# Side chains of a nanobody against ribose 5-phosphate isomerase B

A methionine, with its long, pliable, oily side chain, sits on a helix of our target, ribose 5-phosphate isomerase B from Enterococcus. The binder facing it is a nanobody of 115 residues. All structures and binding effects here are computed, and none has been tested by experiment.

Target sequence: MRLGIGNDHKGYYLKKTIGYYLKEQLYDFIDLGTSNGFEVVDYSACVEDICKKIQHEEIDGGILIGGTGIGMSICANKYQNIRAALVQDVFSAKIAKERYDANILCLGEQVCGEGSARMIIDVWLQTAFQGNQQTVL

Starting nanobody: QVQLVESGGGLVQAGGSLRLSCAASGFTSRILLTAWYRQAPGKEREWVAAIFEKDGTLKYADSVKGRFTISRDNAKNTVYLQMNSLKPEDTAVYYCYVLSDQEYWGQGTQVTVSA

Folding the sequences together gives this model.
Amino acid sequence: MRLGIGNDHKGYYLKKTIGYYLKEQLYDFIDLGTSNGFEVVDYSACVEDICKKIQHEEIDGGILIGGTGIGMSICANKYQNIRAALVQDVFSAKIAKERYDANILCLGEQVCGEGSARMIIDVWLQTAFQGNQQTVL
Amino acid sequence: QVQLVESGGGLVQAGGSLRLSCAASGFTSRILLTAWYRQAPGKEREWVAAIFEKDGTLKYADSVKGRFTISRDNAKNTVYLQMNSLKPEDTAVYYCYVLSDQEYWGQGTQVTVSA
């Protein structure tokens, strides 16, 4: 699975930690986020970049990291074929993939600890979508 | 009908070892992972270790890597947390957690590590 990771200034440090984790775990990903955490940026630009790369099949999924992640989730879901899920726990991460085939996770540095974020990502990546192969939801 | 039965907590001196057990029964849905969490007094509950049931992948928090080992006994349907080289900082209530059709939490078991 080819991942893109993006952030605004409020999610820079969590993005760096996640990037290191993804590299350590040998995940295939590209960092499309900011190069620092102090320059104020509009989250809509990073959301657009990730969403368009998914639409163009350059990546298979994305992780968007803001202060809370709320604005990113709202913004991303306005793009066609994007299913962005704002999650704060592993149960929501499982449901986001399993039932809704979320192709973007939205995380908040202000609401997610580093350890929780790693587990959320692992659960999302290890969960299979059960939609088209199920006769009962 | 779902049951998580934890055991193995107690008081131990720094440098010592404990083995926690979580026996799971009554699950009719696929289990995605079994994990251990802990909560120290005045702290938020934090993840410690996990085993993913599909492929047996093991994950550990940085604070416990090299000291704790999570394992599974399929014959007993039991997940263990072997805790070695215990430190006073490991003092907490330890919870068994199963993610399946919903979240399931054990009752918690106290681990106290004295200096």
């Amino acid at each position: 699975m080819r991942l893109g990771i993006g952030n605004d200034h409020k999610g820079y440090y969590l993005k760096k930690t996640i990037g290191y984790y993804l590299k350590e775990q040998l995940y295939d990903f590209i960092d499309l986020g900011t190069s620092n955490g102090f320059e104020v940026v509009d989250y809509s630009a990073c959301v657009e970049d990730i969403c368009k790369k998914i639409q163009h099949e350059e990546i298979d999924g994305g992780i968007l990291i803001g202060g809370t992640g709320i604005g990113m989730s709202i913004c991303a879901n306005k793009y066609q074929n994007i299913r962005a899920a704002l999650v704060q726990d592993v149960f929501s991460a499982k449901i986001a993939k399993e039932r809704y085939d979320a192709n973007i996770l939205c995380l908040g540095e202000q609401v997610c600890g580093e350890g929780s974020a790693r587990m959320i990502i692992d659960v999302w990546l290890q969960t299979a979508f059960q939609g088209n192969q199920q006769t009962v939801l | 009908q779902v049951q998580l039965v934890e055991s193995g907590g107690g008081l131990v001196q720094a440098g010592g070892s404990l083995r926690l057990s979580c026996a799971a029964s009554g699950f009719t849905s696929r289990i995605l992972l079994t994990a251990w969490y802990r909560q120290a007094p005045g702290k938020e509950r934090e993840w410690v270790a996990a085993i993913f049931e599909k492929d047996g992948t093991l994950k550990y928090a940085d604070s416990v890597k090299g000291r704790f080992t999570i394992s599974r006994d399929n014959a007993k349907n039991t997940v263990y947390l072997q805790m070695n080289s215990l430190k006073p900082e490991d003092t907490a209530v330890y919870y068994c957690y199963v993610l399946s059709d919903q979240e399931y939490w054990g009752q918690g078991t106290q681990v106290t590590v004295s200096a």

Numbering is sequential along each chain and follows no antibody scheme. In the starting model, the binder's W47 and A50 rest against that methionine, target M119. The binder's CDR2 loop also meets target D122, V123 and Q126, while CDR3 meets V90, F91 and K94. Every substitution is in the binder, and each mutant is compared with the parent, the best design so far.

## L33Y and Y97V

Q: L33 in CDR1 grazes target M119 and V123, and Y97 in CDR3 rests on target V90. Are L33Y and Y97V together predicted to help or harm binding?

A: They harm it badly in the model, which finds no reliable pose. Tyrosine may crowd position 33, or valine may fall short of V90; the pair cannot tell us which.

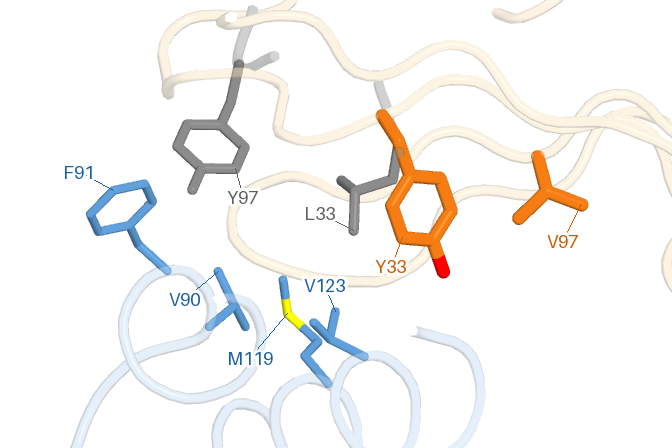
L33Y and Y97V near target V90, F91, M119 and V123, with old side chains gray, new ones orange and target residues blue. In every panel, a dashed line is a polar contact in that particular model; the description keeps to bonds found in a majority of the models.

## Q102L and E103Q

Q: In CDR3, Q102 brushes target F91 and E103 lies against it. Is the mutant with Q102L and E103Q predicted to improve on the parent?

A: Yes, it is an improvement and becomes the parent. Both positions touch F91 much as before, while binder F52 and K59 gain contact with target M119. A greasier, uncharged loop may suit the aromatic ring, though neither substitution can take sole credit.

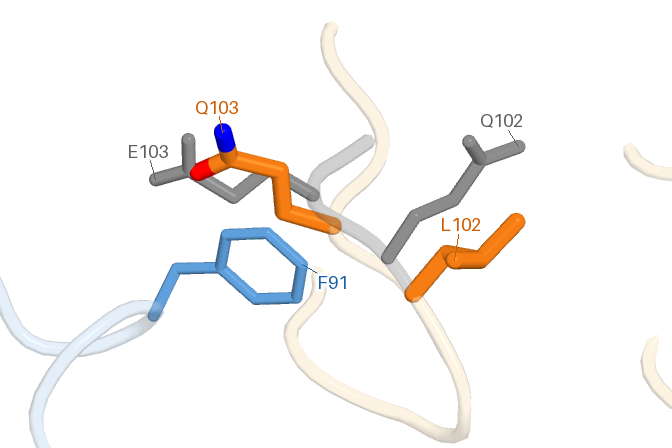
Q102L and E103Q beside target F91.

## L99V and D101L

Q: CDR3's L99 nestles among target V90, F91, K94 and V123, and D101 skims F91 and K94. With L99V and D101L, is the predicted effect on affinity positive, negative or null?

A: Strongly negative, with no convincing complex. The shorter valine may underfill the site, and losing a negative charge near K94 could also matter.

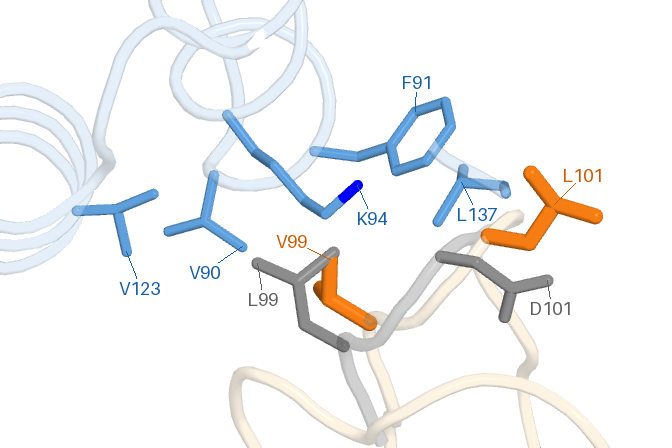
L99V and D101L with target V90, F91, K94, V123 and L137.

## L33K

Q: L33 lies just within reach of target M119 and V123. Is L33K expected to make this a weaker binder?

A: Yes, far weaker in the model, which cannot place it with confidence. Lysine probably brings a charge into oily surroundings with little to compensate it. Even a position with light contacts can be demanding.

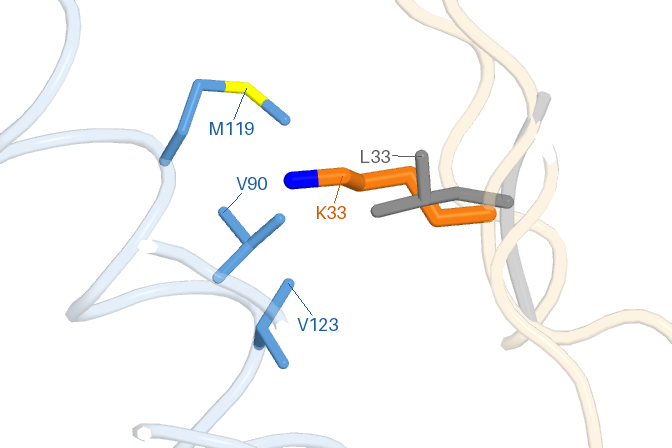
L33K laid onto the parent's pose, near target V90, M119 and V123.

## L102F

Q: The parent's L102 only brushes target F91. Does L102F help or harm predicted binding?

A: Neither, really, so leucine stays. Phenylalanine touches F91 just as lightly, suggesting that this position lies at the rim, where a larger hydrophobic side chain adds little.

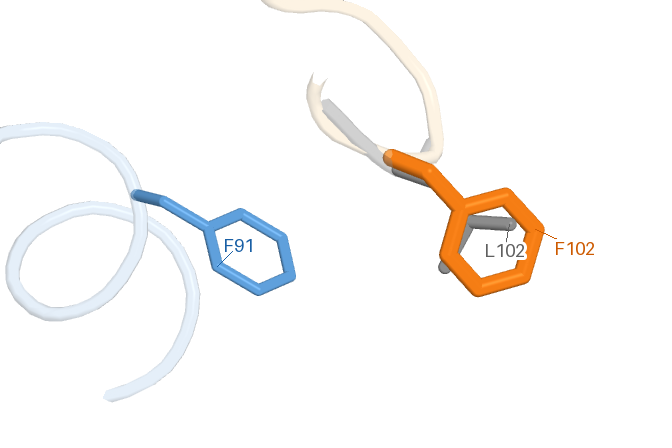
L102F beside target F91.

## T57A and K59Y

Q: In CDR2, T57 makes no lasting target contact. K59 hydrogen-bonds to target Y21 and Q25, leans on M119 and forms a salt bridge with D122. Do T57A and K59Y give a predicted improvement?

A: Yes, and both are carried forward. A57 stays clear of the target, while Y59 lies against R118 and M119 and hydrogen-bonds to D122. Binder L33 gains contact with target V90, and W47 with S116; L32 loses K94, and A50 and F52 loosen from M119. Tyrosine plausibly combines broad packing with a polar bond, although a contribution from T57A cannot be excluded.

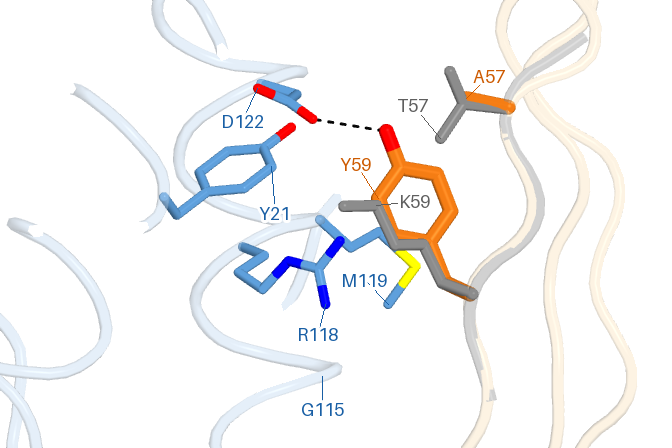
K59Y and T57A, with the old binder laid onto the new pose, near target Y21, R118, M119 and D122.

## Y59N

Q: Y59 now covers target R118 and M119 and bonds to D122. Is the computed effect of Y59N on affinity positive, negative or null?

A: Negative, so tyrosine stays. Asparagine keeps M119 but loses R118 and the bond to D122. Binder F52 regains target M119, while W47 leaves S116. The small amide seems too short to do the work of the ring and its hydroxyl.

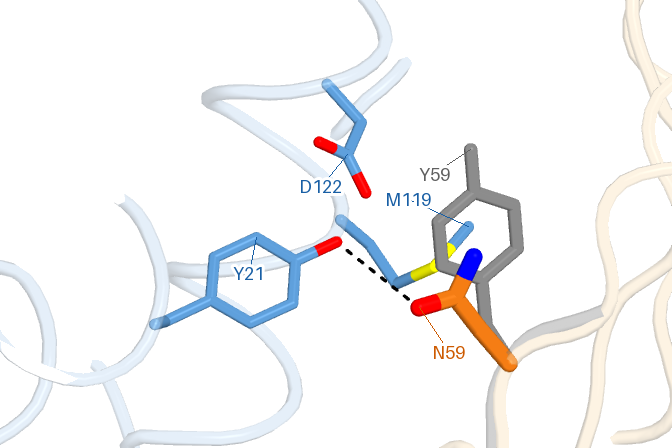
Y59N, with the old binder laid onto the new pose, near target Y21, M119 and D122.

## Y97F and L99F

Q: Y97 rests on target V90, and L99 sits among V90, F91, K94 and V123. Are Y97F and L99F predicted to weaken binding?

A: Yes, severely, and no trustworthy pose emerges. Both new side chains are hydrophobic, so oiliness alone seems insufficient. A ring may be too bulky at 99, or the hydroxyl at 97 may matter in a way the contacts do not show.

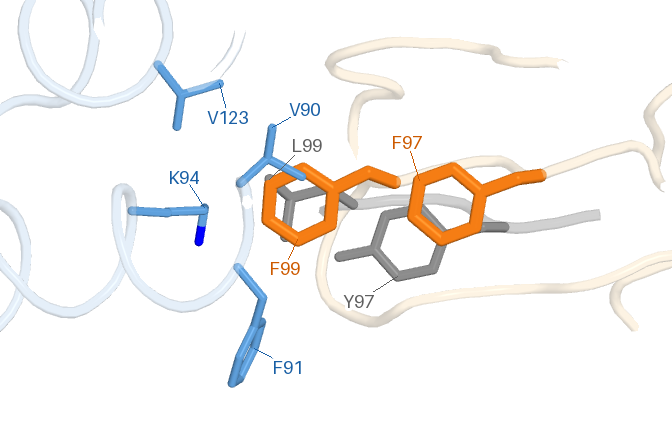
Y97F and L99F with target V90, F91, K94 and V123.

## Q103W

Q: Q103 lies against target F91. Does the model say that Q103W helps or harms binding?

A: It harms it greatly, leaving no dependable pose. Aromatic rings often pair well, but only when the geometry allows. Tryptophan may be too large here, or may disturb the shape of CDR3.

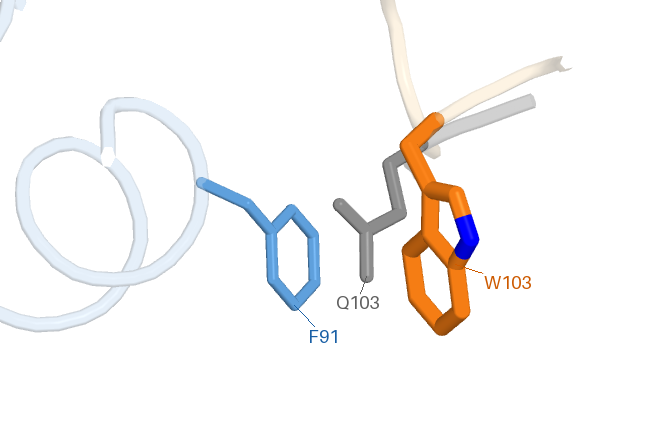
Q103W beside target F91.

## F52D and L99E

Q: F52 in CDR2 covers target D122, V123 and Q126, while L99 contacts V90, F91, K94 and V123. Is the mutant with F52D and L99E predicted to beat the parent?

A: No, it is a long step backward, without a credible complex. Aspartate could repel D122, and glutamate would face mostly nonpolar neighbours despite the nearby K94. Either could be responsible.

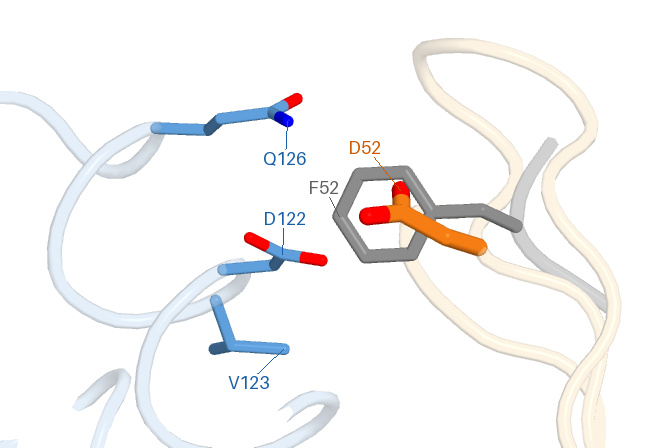
F52D laid onto the parent's pose, near target D122, V123 and Q126.

## L33Q and L99I

Q: In this parent, L33 presses on target V90 and M119, and L99 sits between V90, F91, K94 and V123. Is the predicted effect of L33Q with L99I on affinity positive, negative or null?

A: Very negative; the model settles on no pose. Glutamine, like tyrosine and lysine earlier, puts a polar group at 33. Isoleucine matches leucine's size but branches nearer the backbone, which may spoil the fit at 99. The two effects cannot be separated.

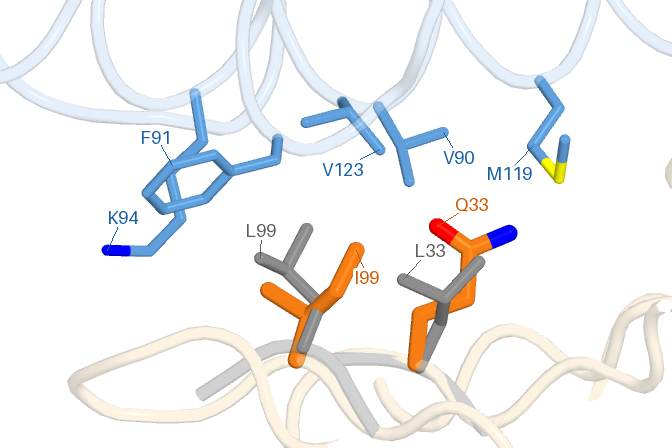
L33Q and L99I laid onto the parent's pose, near target V90, F91, K94, M119 and V123.

## A50V

Q: A50 in CDR2 now barely reaches target M119. Does A50V weaken predicted binding?

A: Yes, drastically, and no pose is convincing. A light contact need not mean spare room: valine's extra methyl groups may crowd M119 or the binder's own neighbouring side chains.

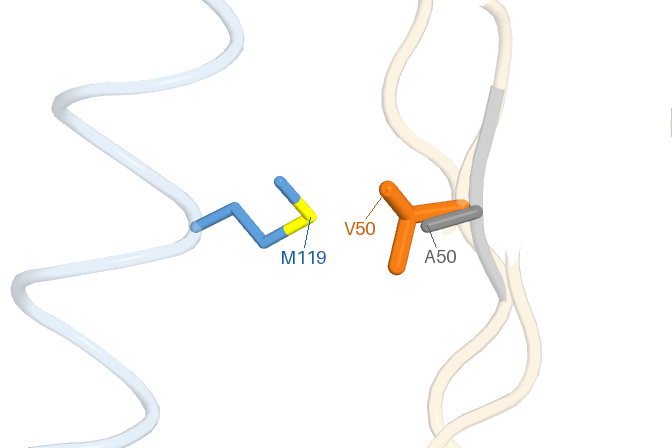
A50V laid onto the parent's pose, beside target M119.

## L99H

Q: L99 touches target V90, F91, K94 and V123. Is L99H on its own expected to help or harm binding?

A: It harms it heavily in the model, with no reliable placement. This time the loss belongs to position 99 alone. A flat, polar ring probably fits this largely oily site poorly, and the earlier pairs are also consistent with a need for leucine's particular shape.

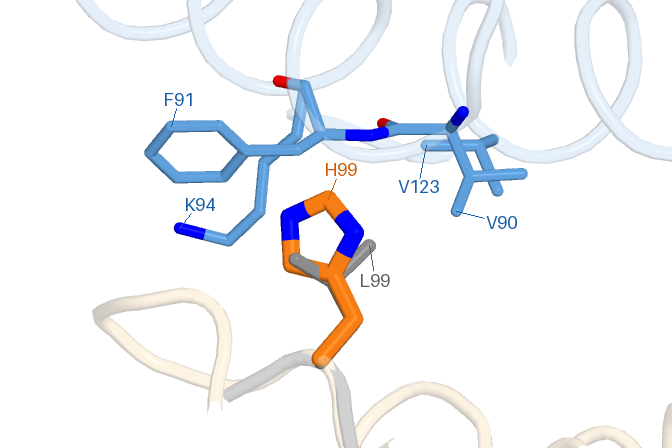
L99H laid onto the parent's pose, among target V90, F91, K94 and V123.

## Y97P and D101I

Q: Y97 leans on target V90, and D101 now makes a backbone hydrogen bond with target K94. Are Y97P and D101I a predicted improvement?

A: No, they are a large step backward and yield no credible pose. Proline removes the aromatic ring and may distort the strand entering CDR3, while isoleucine could shift the backbone near K94.

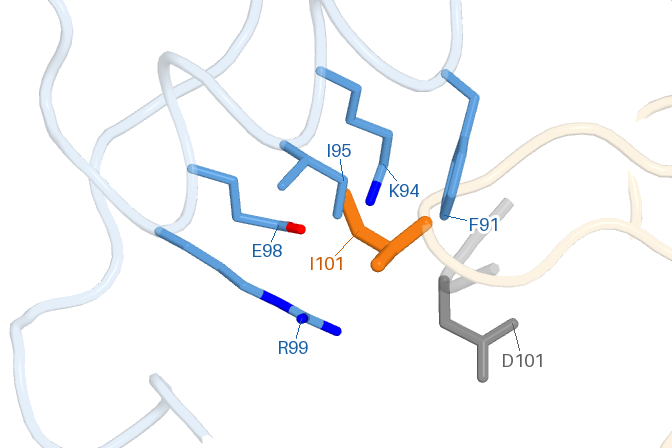
D101I laid onto the parent's pose, near target F91, K94, I95, E98 and R99.

## K54T and Q103W

Q: K54 in CDR2 grazes target Q126, and Q103 rests on target F91. Is the modelled effect of K54T with Q103W on affinity positive, negative or null?

A: Sharply negative, with no dependable complex. Q103W does the same alone, so we learn only that K54T does not rescue it.

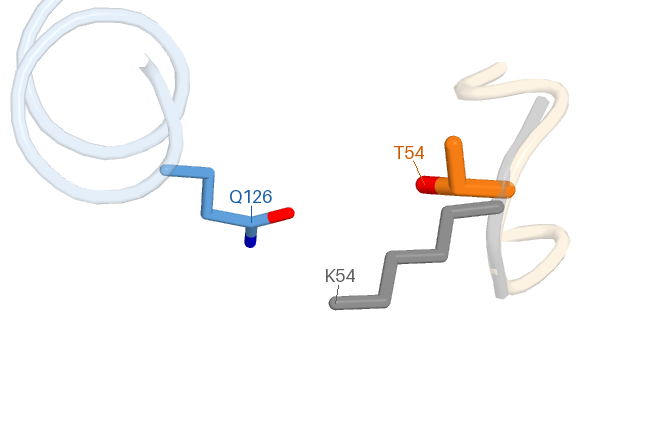
K54T laid onto the parent's pose, beside target Q126.

## D55N

Q: D55 in CDR2 has no persistent contact with the target. Is D55N predicted to make the binder weaker?

A: No, the model makes it stronger, and this mutant becomes the parent. N55 has no persistent target contact either, so the contacts do not explain the gain. Removing a charge might affect the loop's shape or longer-range electrostatics.

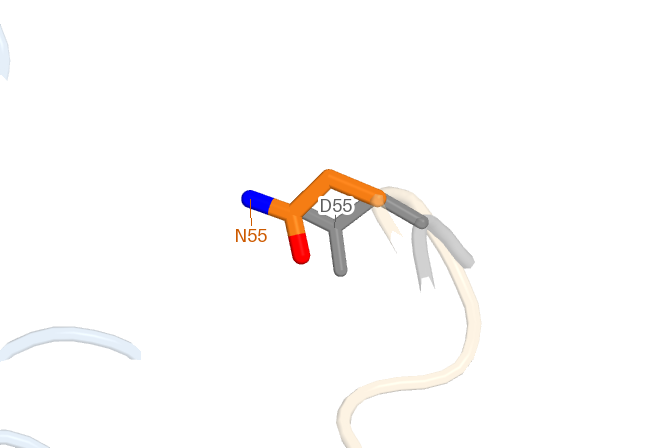
D55N, with no target residue close enough to be drawn.

## R30P

Q: R30 in CDR1 makes no regular contact with the target. Does R30P help or harm predicted binding?

A: Neither, really, and arginine is kept. Proline also stays off the target, which may be why so large a chemical change is tolerated.

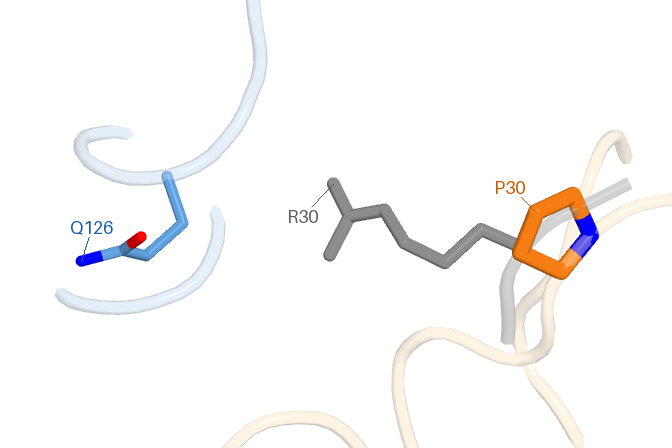
R30P with target Q126.

## Y59F

Q: Y59 lies against target R118, M119 and D122, and hydrogen-bonds to D122. Is Y59F predicted to improve on the parent?

A: No, it is a step backward, and tyrosine stays. Phenylalanine contacts target Y21, R118 and M119 but loses D122. Binder F52 gains M119, L33 loses it, W47 leaves S116, and binder K65 approaches the like-charged target R118. Since only a hydroxyl is removed, its bond to D122 probably helps to seat the interface.

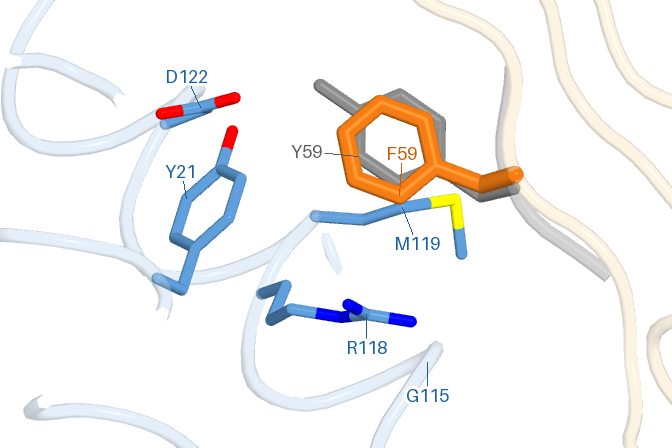
Y59F near target Y21, G115, R118, M119 and D122.

## What the target wants

The best design overall carries D55N, T57A, K59Y, Q102L and E103Q. It is predicted to bind far better than the start, though its modelled interface is only moderately certain.

Final nanobody: QVQLVESGGGLVQAGGSLRLSCAASGFTSRILLTAWYRQAPGKEREWVAAIFEKNGALYYADSVKGRFTISRDNAKNTVYLQMNSLKPEDTAVYYCYVLSDLQYWGQGTQVTVSA

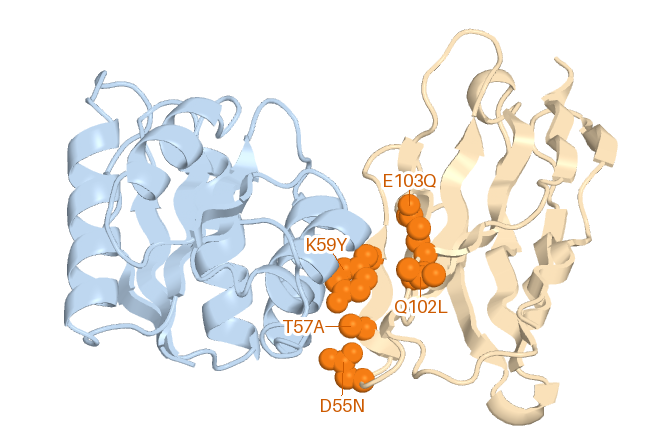
The whole final complex, with the target pale blue, the binder pale orange and side chains that differ from the start as orange spheres.

The predictions favor a closely fitted, largely hydrophobic surface. Target M119 is surrounded by binder L33, W47 and Y59, with a small alanine preferred to valine at nearby position 50. Position 59 does best with tyrosine, whose ring covers R118 and M119 while its hydroxyl can reach D122. Binder F52 covers target D122, V123 and Q126.

In CDR3, the models favor leucine at 99, among target V90, F91, K94 and V123. Binder Y97 rests on V90 and Q103 on F91, while S100 and D101 make backbone hydrogen bonds with K94. F52, Y97 and D101 are changed only alongside other substitutions, so their individual requirements remain uncertain. Position 102 accepts leucine or phenylalanine, and asparagine is preferred to aspartate at 55.

The predictions argue against charge at 33, extra bulk at 50, tryptophan at 103, loss of the hydroxyl at 59 and replacement of the leucine at 99.